Side-chain replacements in a minibinder against DNA polymerase III subunit chi

Target, DNA polymerase III subunit chi from Gammaproteobacteria: MTQVEFYIMEDERPRAAFRHSVALIQKAFQSNRKVFIHTESKRDAEAMDEILWTQDPSSFLPHTLHGDAPGINAPIEIGYGELPSLRPDILINLTSEVPHFHGQFERLIEFVCGDEERKEKARERFKFYRDRGYPLQHYKVES

Starting minibinder, 63 residues: MTVREYELALYRAFPDLFAGVDREVVLRSFRKKAEHTDTPFTDDPEIAALYREYVAELRRAAR

In silico complex, binder last:
């Protein structure tokens, strides 16, 4: 059954969750896990793409934006609005909504961050998973 | 060496790291990474030098 993990961000700057996810993605890649990064818009997907290339210049994470290379098997894929064409092991949710196929992964990674409205939406997602009996864990991420 | 010859040489330098990754994803990713940074992603000094030469050739070919 999908394991749901909430990362509670102390960092209130924009895209703190995006930046934190880089380390999680690196670990997943080193373990030969497929990752889908679910974003809310093309702008967010492009920001995540930029972060993956630039945040750690000494690392290398092969990845694609969804739809850029149909039929190519990428270990890391960034999408916005469409679900992955291949089933990933790990979904990273950078949106404010519960992913449509929330029960189809080894791990589902969630963040609690941003303004009060976004934090309230994250609490609603936590309740959604809890009420459905998903295994839930949460971690405090200190700045 | 040409841009493509550099990319193939870099790909061959990391046979274990990219095991199971589509070669075209890796080659496209080298180009994307090089467009964002000239900092090598390896501590091996010979491969790091190769990467810097690749970045220089990529920038020259773009002019």
């Amino acid at each position: 059954m999908t394991q749901v993990e909430f990362y509670i961000m102390e960092d209130e700057r924009p895209r703190a969750a995006f930046r934190h996810s880089v380390a999680l993605i690196q670990k997943a890649f080193q373990s030969n896990r497929k990752v889908f990064i679910h974003t809310e818009s093309k702008r967010d997907a492009e920001a995540m793409d930029e972060i993956l290339w630039t945040q750690d210049p000494s690392s290398f994470l092969p990845h694609t934006l969804h739809g850029d290379a149909p039929g190519i098997n990428a270990p890391i894929e960034i999408g916005y609005g469409e679900l992955p064409s291949l089933r990933p092991d790990i979904l990273i949710n950078l949106t404010s909504e519960v992913p449509h196929f929330h029960g189809q992964f080894e791990r589902l990674i969630e963040f609690v961050c941003g303004d009060e409205e976004r934090k309230e939406k994250a609490r609603e997602r936590f309740k959604f998973y809890r009420d459905r009996g998903y295994p839930l864990q949460h971690y405090k991420v200190e700045s | 060496m040409t841009v493509r010859e550099y990319e193939l040489a870099l790909y061959r330098a990391f046979p274990d790291l990219f095991a199971g990754v589509d070669r075209e994803v890796v080659l496209r990713s080298f180009r994307k990474k090089a467009e964002h940074t000239d900092t090598p992603f390896t501590d091996d000094p010979e491969i790091a030098a190769l990467y810097r030469e690749y970045v220089a050739e990529l920038r020259r070919a773009a002019r």

The site centred on a target helix bearing Glu50, Trp53 and Thr54 and the loop that follows it, from Asp56 through Phe60 and Pro62 to Pro75. The binder met this surface mainly with its third helix, assisted by its second helix and flanking loops. Below, target residues are always labelled as such, and all others belong to the binder. Each design was made from, and compared with, the best one so far, termed the working design. All structures and binding outcomes were computed, and none was measured.

1. Following Val21Ala and Lys33Leu, the complex was predicted to be much less stable. Lys33, in the third helix, had hydrogen-bonded to the backbone of target Trp53, Asp56 and Ser59. Leucine still lay against target Trp53 and Phe60 but had no amino group to donate those bonds, while loop residue 21 kept its contact with target Pro75. The lost bonds were a plausible cause, although the two replacements were not separated. Neither was retained.

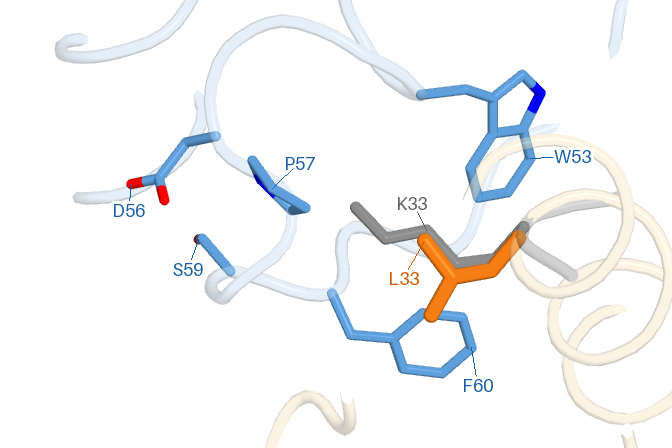
Lys33Leu, with the old side chain in gray, the new one in orange, and target Trp53, Asp56, Pro57, Ser59 and Phe60 in blue. The close-ups each come from a single predicted structure, whose polar contacts are dashed; only those that persist from model to model count as bonds in the text.

2. Taken alone, Phe41Leu was expected to bind less tightly than the working design, and it was discarded. Phe41, in the loop after the third helix, had covered target Ser58, Ser59 and Phe60, whereas leucine reached only the last of these. The broad ring probably fitted this stretch of loop in a way that hydrophobicity alone did not reproduce.

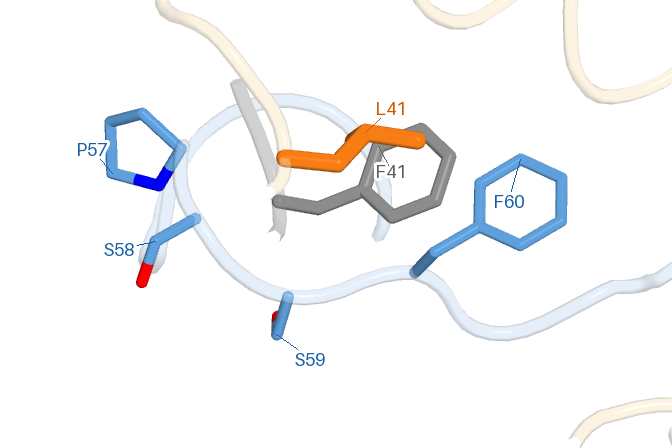
Phe41Leu beside target Pro57, Ser58, Ser59 and Phe60.

3. As far as predicted binding went, Arg28Glu with Phe41Val was detrimental, and the pair was dropped. Arg28, in the third helix, had rested on target Ala69, but glutamate found no lasting partner. Valine, like leucine, retained target Phe60 and gave up both serines. Either loss could have contributed.

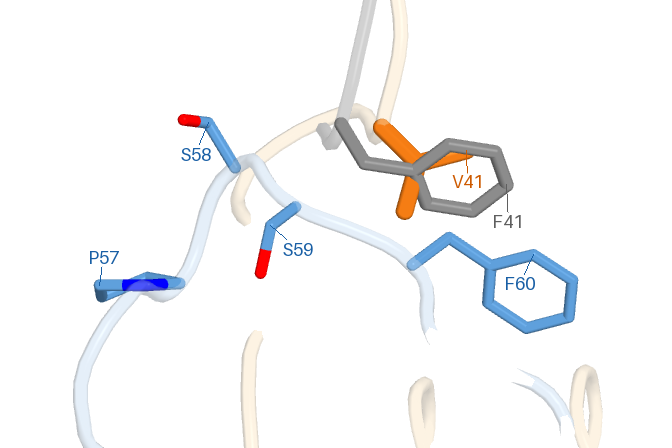
Phe41Val with target residues Pro57 to Phe60.

4. For His36Leu, the finding was that modelled binding deteriorated, so histidine stayed. Leucine preserved the packing of this third-helix position against target Trp53 and Thr54 but could not hydrogen-bond to target Glu50. The bond from Lys33 to the backbone of target Asp56 also disappeared. This suggested that position 36 needed a polar group as well as bulk.

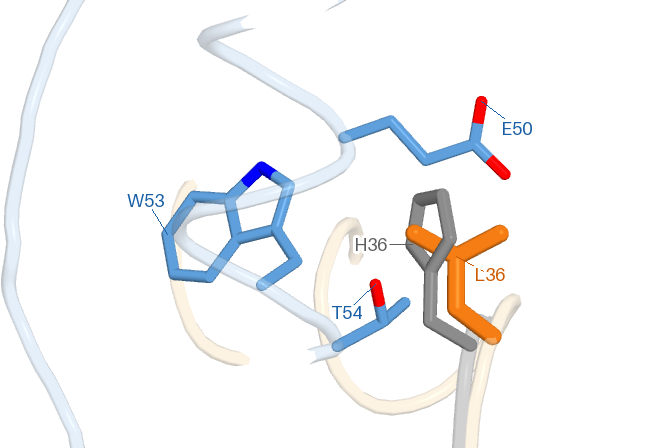
His36Leu near target Glu50, Trp53 and Thr54.

5. After Gly20Arg and Thr37Asn, the computed affinity was about the same, and the working design was unchanged. Arg20, in the second helix, hydrogen-bonded to target Asn32, where glycine had made no persistent contact. In the loop, Thr37 had only grazed target Pro57; asparagine packed against it and bonded to the backbone of target Trp53. Lys33 meanwhile lost its backbone bonds to target Trp53 and Asp56 and gained one to target Pro57, so gains and losses may have cancelled.

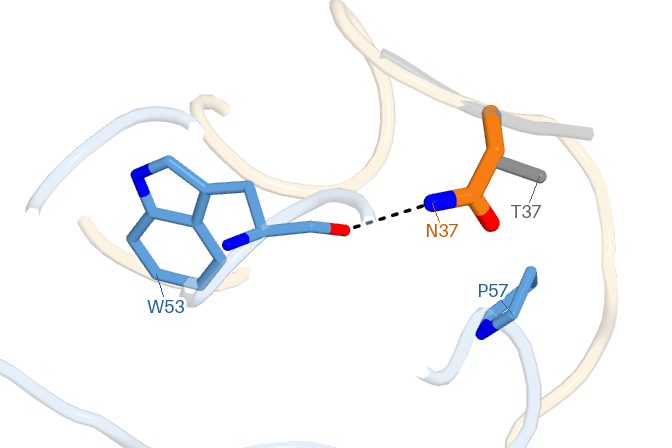
Thr37Asn with target Trp53 and Pro57.

6. Following Lys32Arg and Phe41Pro, the modelled complex was about equally stable, and the pair was not adopted. Arg32, in the third helix, stayed against target Trp53 and added a salt bridge to target Asp49. Proline contacted only target Phe60, as leucine and valine had. The salt bridge, or new packing by Leu17 and Val26, may have offset the missing ring, or proline may simply have suited the loop.

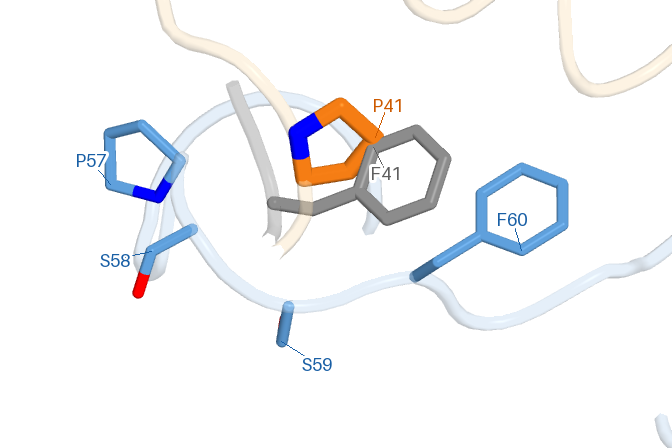
Phe41Pro alongside target Pro57, Ser58, Ser59 and Phe60.

7. On its own, Lys33Trp was predicted to bind less tightly than the working design and was set aside. The indole lay against target Pro57, Ser59 and Phe60 but made none of lysine's backbone hydrogen bonds, and Thr39 and Phe41 lost contacts with the same target loop. As with leucine, nonpolar surface seemed a poor substitute for a flexible side chain whose charged tip can reach several carbonyl oxygens.

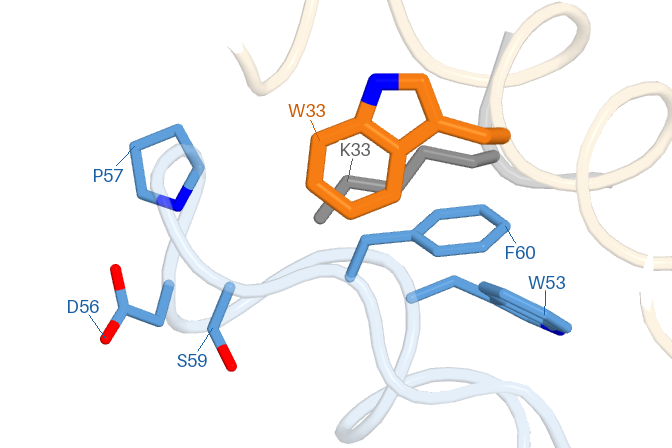
Lys33Trp among target Trp53, Asp56, Pro57, Ser59 and Phe60.

8. In terms of computed binding, Ser29His with Phe41Ile was strongly detrimental, and neither was kept. Ser29, in the third helix, had nestled among target Trp53, Phe60 and Pro62. Histidine exchanged target Pro62 for target Leu61, and Ile41 touched only target Ser58. Phe18, Val21 and Asp22 also lost contacts while others formed, as though a larger residue 29 had shifted the binder, although the share of each replacement was unresolved.

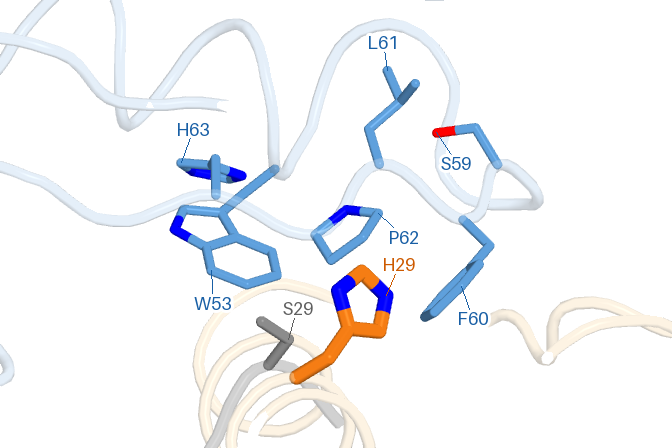
Ser29His with target Trp53 and target residues Ser59 to His63.

9. For Val21Tyr with Phe41Arg, the result was that predicted binding deteriorated sharply, and both were rejected. Val21 had contacted target Pro75, and Phe41 the target segment from Ser58 to Phe60. With both loop positions altered, the binder could not be placed reliably, so there were no new contacts to interpret.

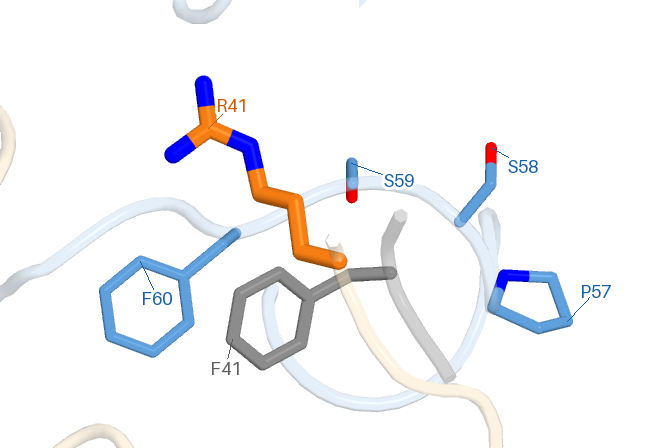
Phe41Arg and target Pro57, Ser58, Ser59 and Phe60.

10. After Ser29Val, the expected affinity was much lower, and serine was retained. This single replacement left the model without a dependable binding arrangement. Valine is only modestly larger than serine but branches next to the backbone, and the space among target Trp53, Phe60 and Pro62 was presumably too tight for it.

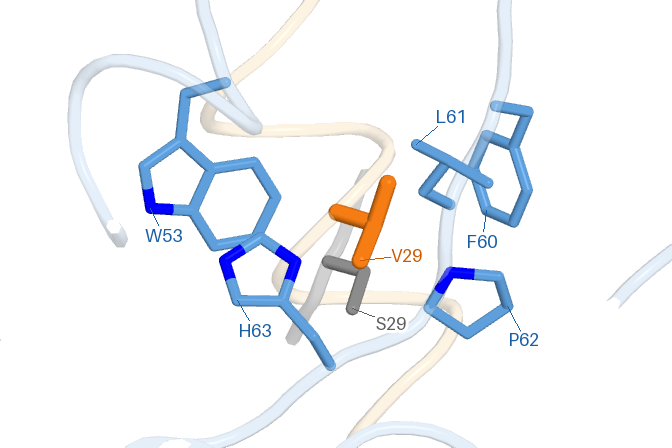
Ser29Val with target Trp53, Phe60, Leu61, Pro62 and His63.

11. Following Gly20Arg and Glu24Asp, the complex was predicted to be more stable, and this became the working design. Unlike glycine, Arg20 lay against target Phe29 and Asn32, hydrogen-bonding to the backbone of the former as well as to the latter. Residue 24, in the third helix, only brushed target Ile72 before and after. Leu17 and Val21 took over contacts with target Phe60 and Pro62 from Phe18. Arginine's reach and hydrogen-bond donors offered the more visible explanation, but it had brought no net gain alongside Thr37Asn in design 5, so the credit belonged to the pair.

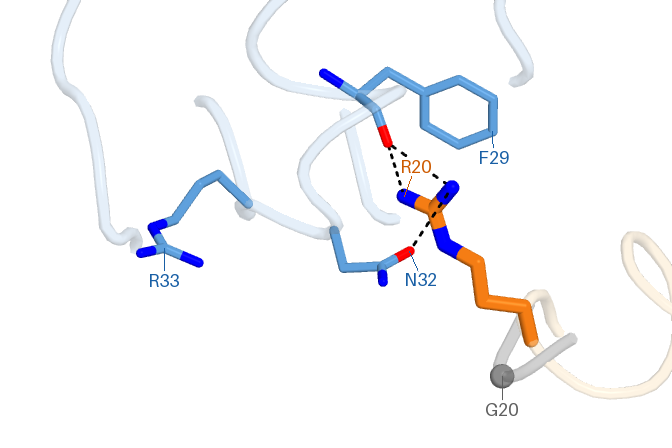
Gly20Arg beside target Phe29, Asn32 and Arg33.

12. Taken alone, Ala13Arg was expected to bind more tightly than the working design, and it was carried forward. Neither side chain at this first-helix position engaged the target consistently. Elsewhere, Val25 replaced Val21 against target Pro62, and Phe41 lost target Ser58 and Ser59, which suggested that those serine contacts were dispensable here. The contacts did not explain the gain.

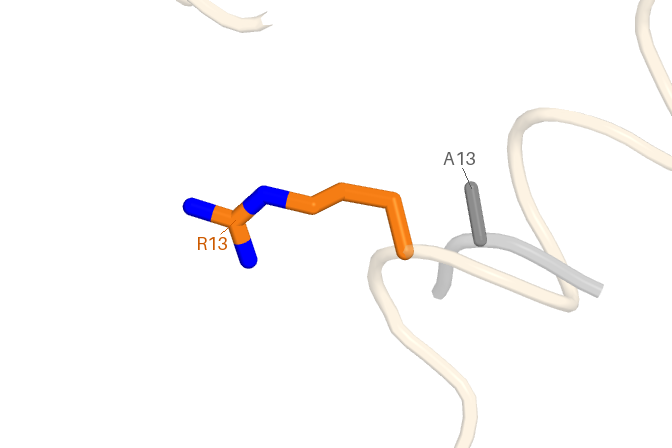
Ala13Arg, with no target residue close enough to be drawn.

13. As far as modelled binding went, Asp24Ile with Phe41Ile was highly detrimental, and the pair was discarded. Residue 24 still skimmed target Ile72, and residue 41 still met target Phe60. Only the packing of Val25 on target Pro62 was lost, so the contacts hardly accounted for so large a decline.

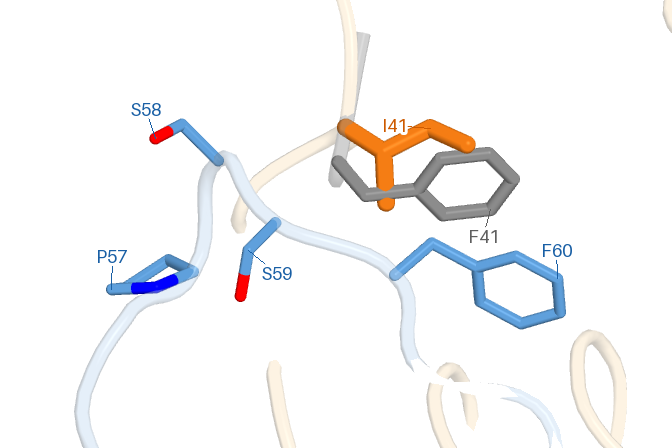
Phe41Ile near target residues Pro57 to Phe60.

14. For Ser29Leu with Pro40Tyr, the finding was that computed binding deteriorated greatly, and neither was adopted. In the working design, Ser29 also hydrogen-bonded to the backbone of target His63; leucine lost that bond and the contact with target Trp53. Loop residue 40, previously just at the edge of target Pro57, now lay on target Ser59 and Phe60, but Arg20, Val25 and Val26 each lost packing. Crowding at position 29 would agree with the histidine and valine designs, although tyrosine may have contributed.

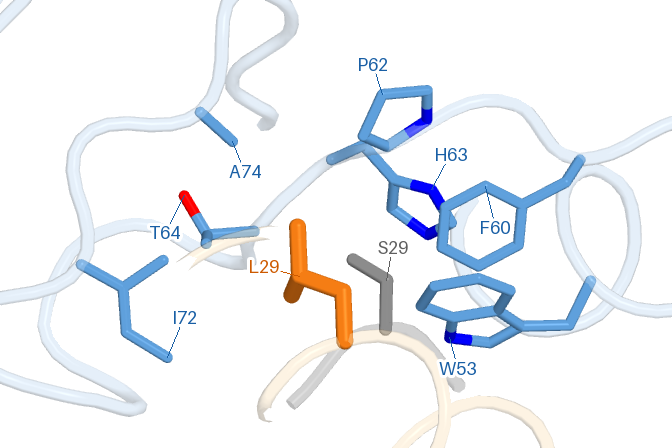
Ser29Leu among target Trp53, Phe60, Pro62, His63, Thr64, Ile72 and Ala74.

15. After Arg20Glu and Lys32Ile, the predicted affinity was much lower, and the working design stood. Glutamate, shorter than arginine and unable to donate hydrogen bonds when charged, lost all contact with target Phe29 and Asn32. Ile32 remained against target Trp53, while Ser29 lost its bond to target His63. The pattern supported a role for Arg20 without excluding a cost from a β-branched residue in the third helix.

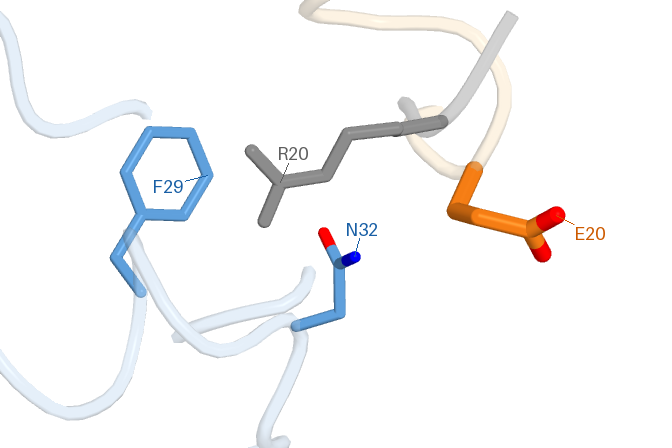
Arg20Glu with target Phe29 and Asn32.

16. Following Ser29Ala, the computed complex was about as stable as before, and serine was left in place. Alanine kept the packing against target Trp53, Phe60 and Pro62. It could not bond to the backbone of target His63, but Arg28 now did so. Set against histidine, valine and leucine, this implied that small size mattered more here than the hydroxyl group.

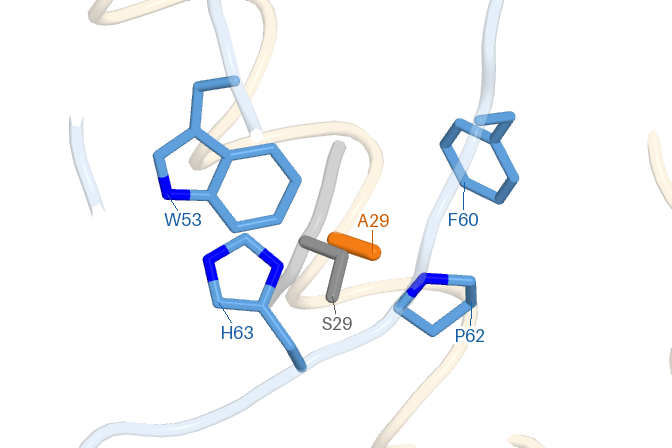
Ser29Ala beside target Trp53, Phe60, Pro62 and His63.

17. By itself, Phe14Glu was predicted to bind less tightly than the working design and was not kept. Neither residue, in the loop between the first two helices, made sustained contact with the target, and the only change, added packing of Val21 on target Pro62, did not explain the decline. The phenylalanine may have supported the binder's own fold.

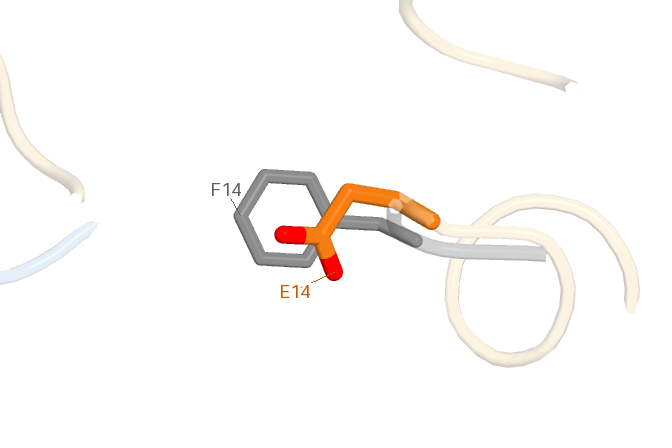
Phe14Glu, with no target residue near enough to be shown.

The best design overall was design 12, which carried Ala13Arg, Gly20Arg and Glu24Asp. Its interface was modelled with confidence, and its predicted binding was far better than that of the starting design.

Final sequence: MTVREYELALYRRFPDLFARVDRDVVLRSFRKKAEHTDTPFTDDPEIAALYREYVAELRRAAR

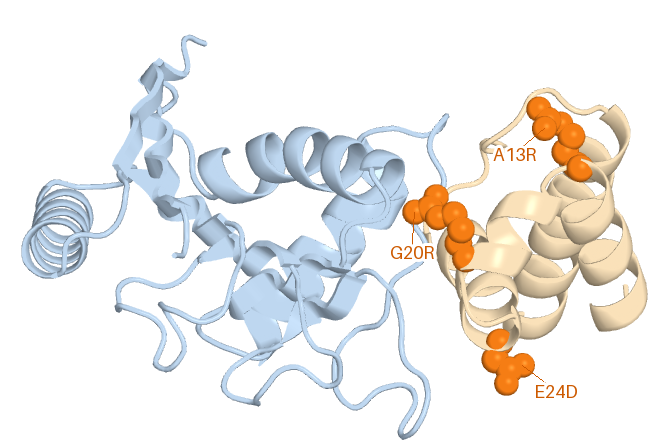
The whole final complex, with the target in pale blue, the binder in pale orange, and the side chains from Ala13Arg, Gly20Arg and Glu24Asp as orange spheres.

The predictions favored a binder whose third helix sat close against target Trp53, Phe60 and Pro62. This called for a small residue at position 29, serine or alanine, with hydrogen-bond donors further along the helix: lysine at 33 for the backbone of target Trp53 and Ser59, and histidine at 36 for target Glu50. Leu17, Val21, Val25, Val26 and Phe41 supplied the surrounding nonpolar packing, Lys32 lay against target Trp53, and Arg28 formed a salt bridge with target Asp68. Arginine at 20, introduced with aspartate at 24, extended the interface to target Phe29 and Asn32. Away from the interface, arginine was preferred to alanine at 13, and phenylalanine to glutamate at 14.

The predictions disfavored larger side chains at 29 and hydrophobic replacements at 33 or 36. Every design lacking Phe41 fared worse except the one pairing proline with Arg32. Glutamate at 20 or 28 lost its target contacts and also appeared best avoided, although each was tried only alongside another replacement.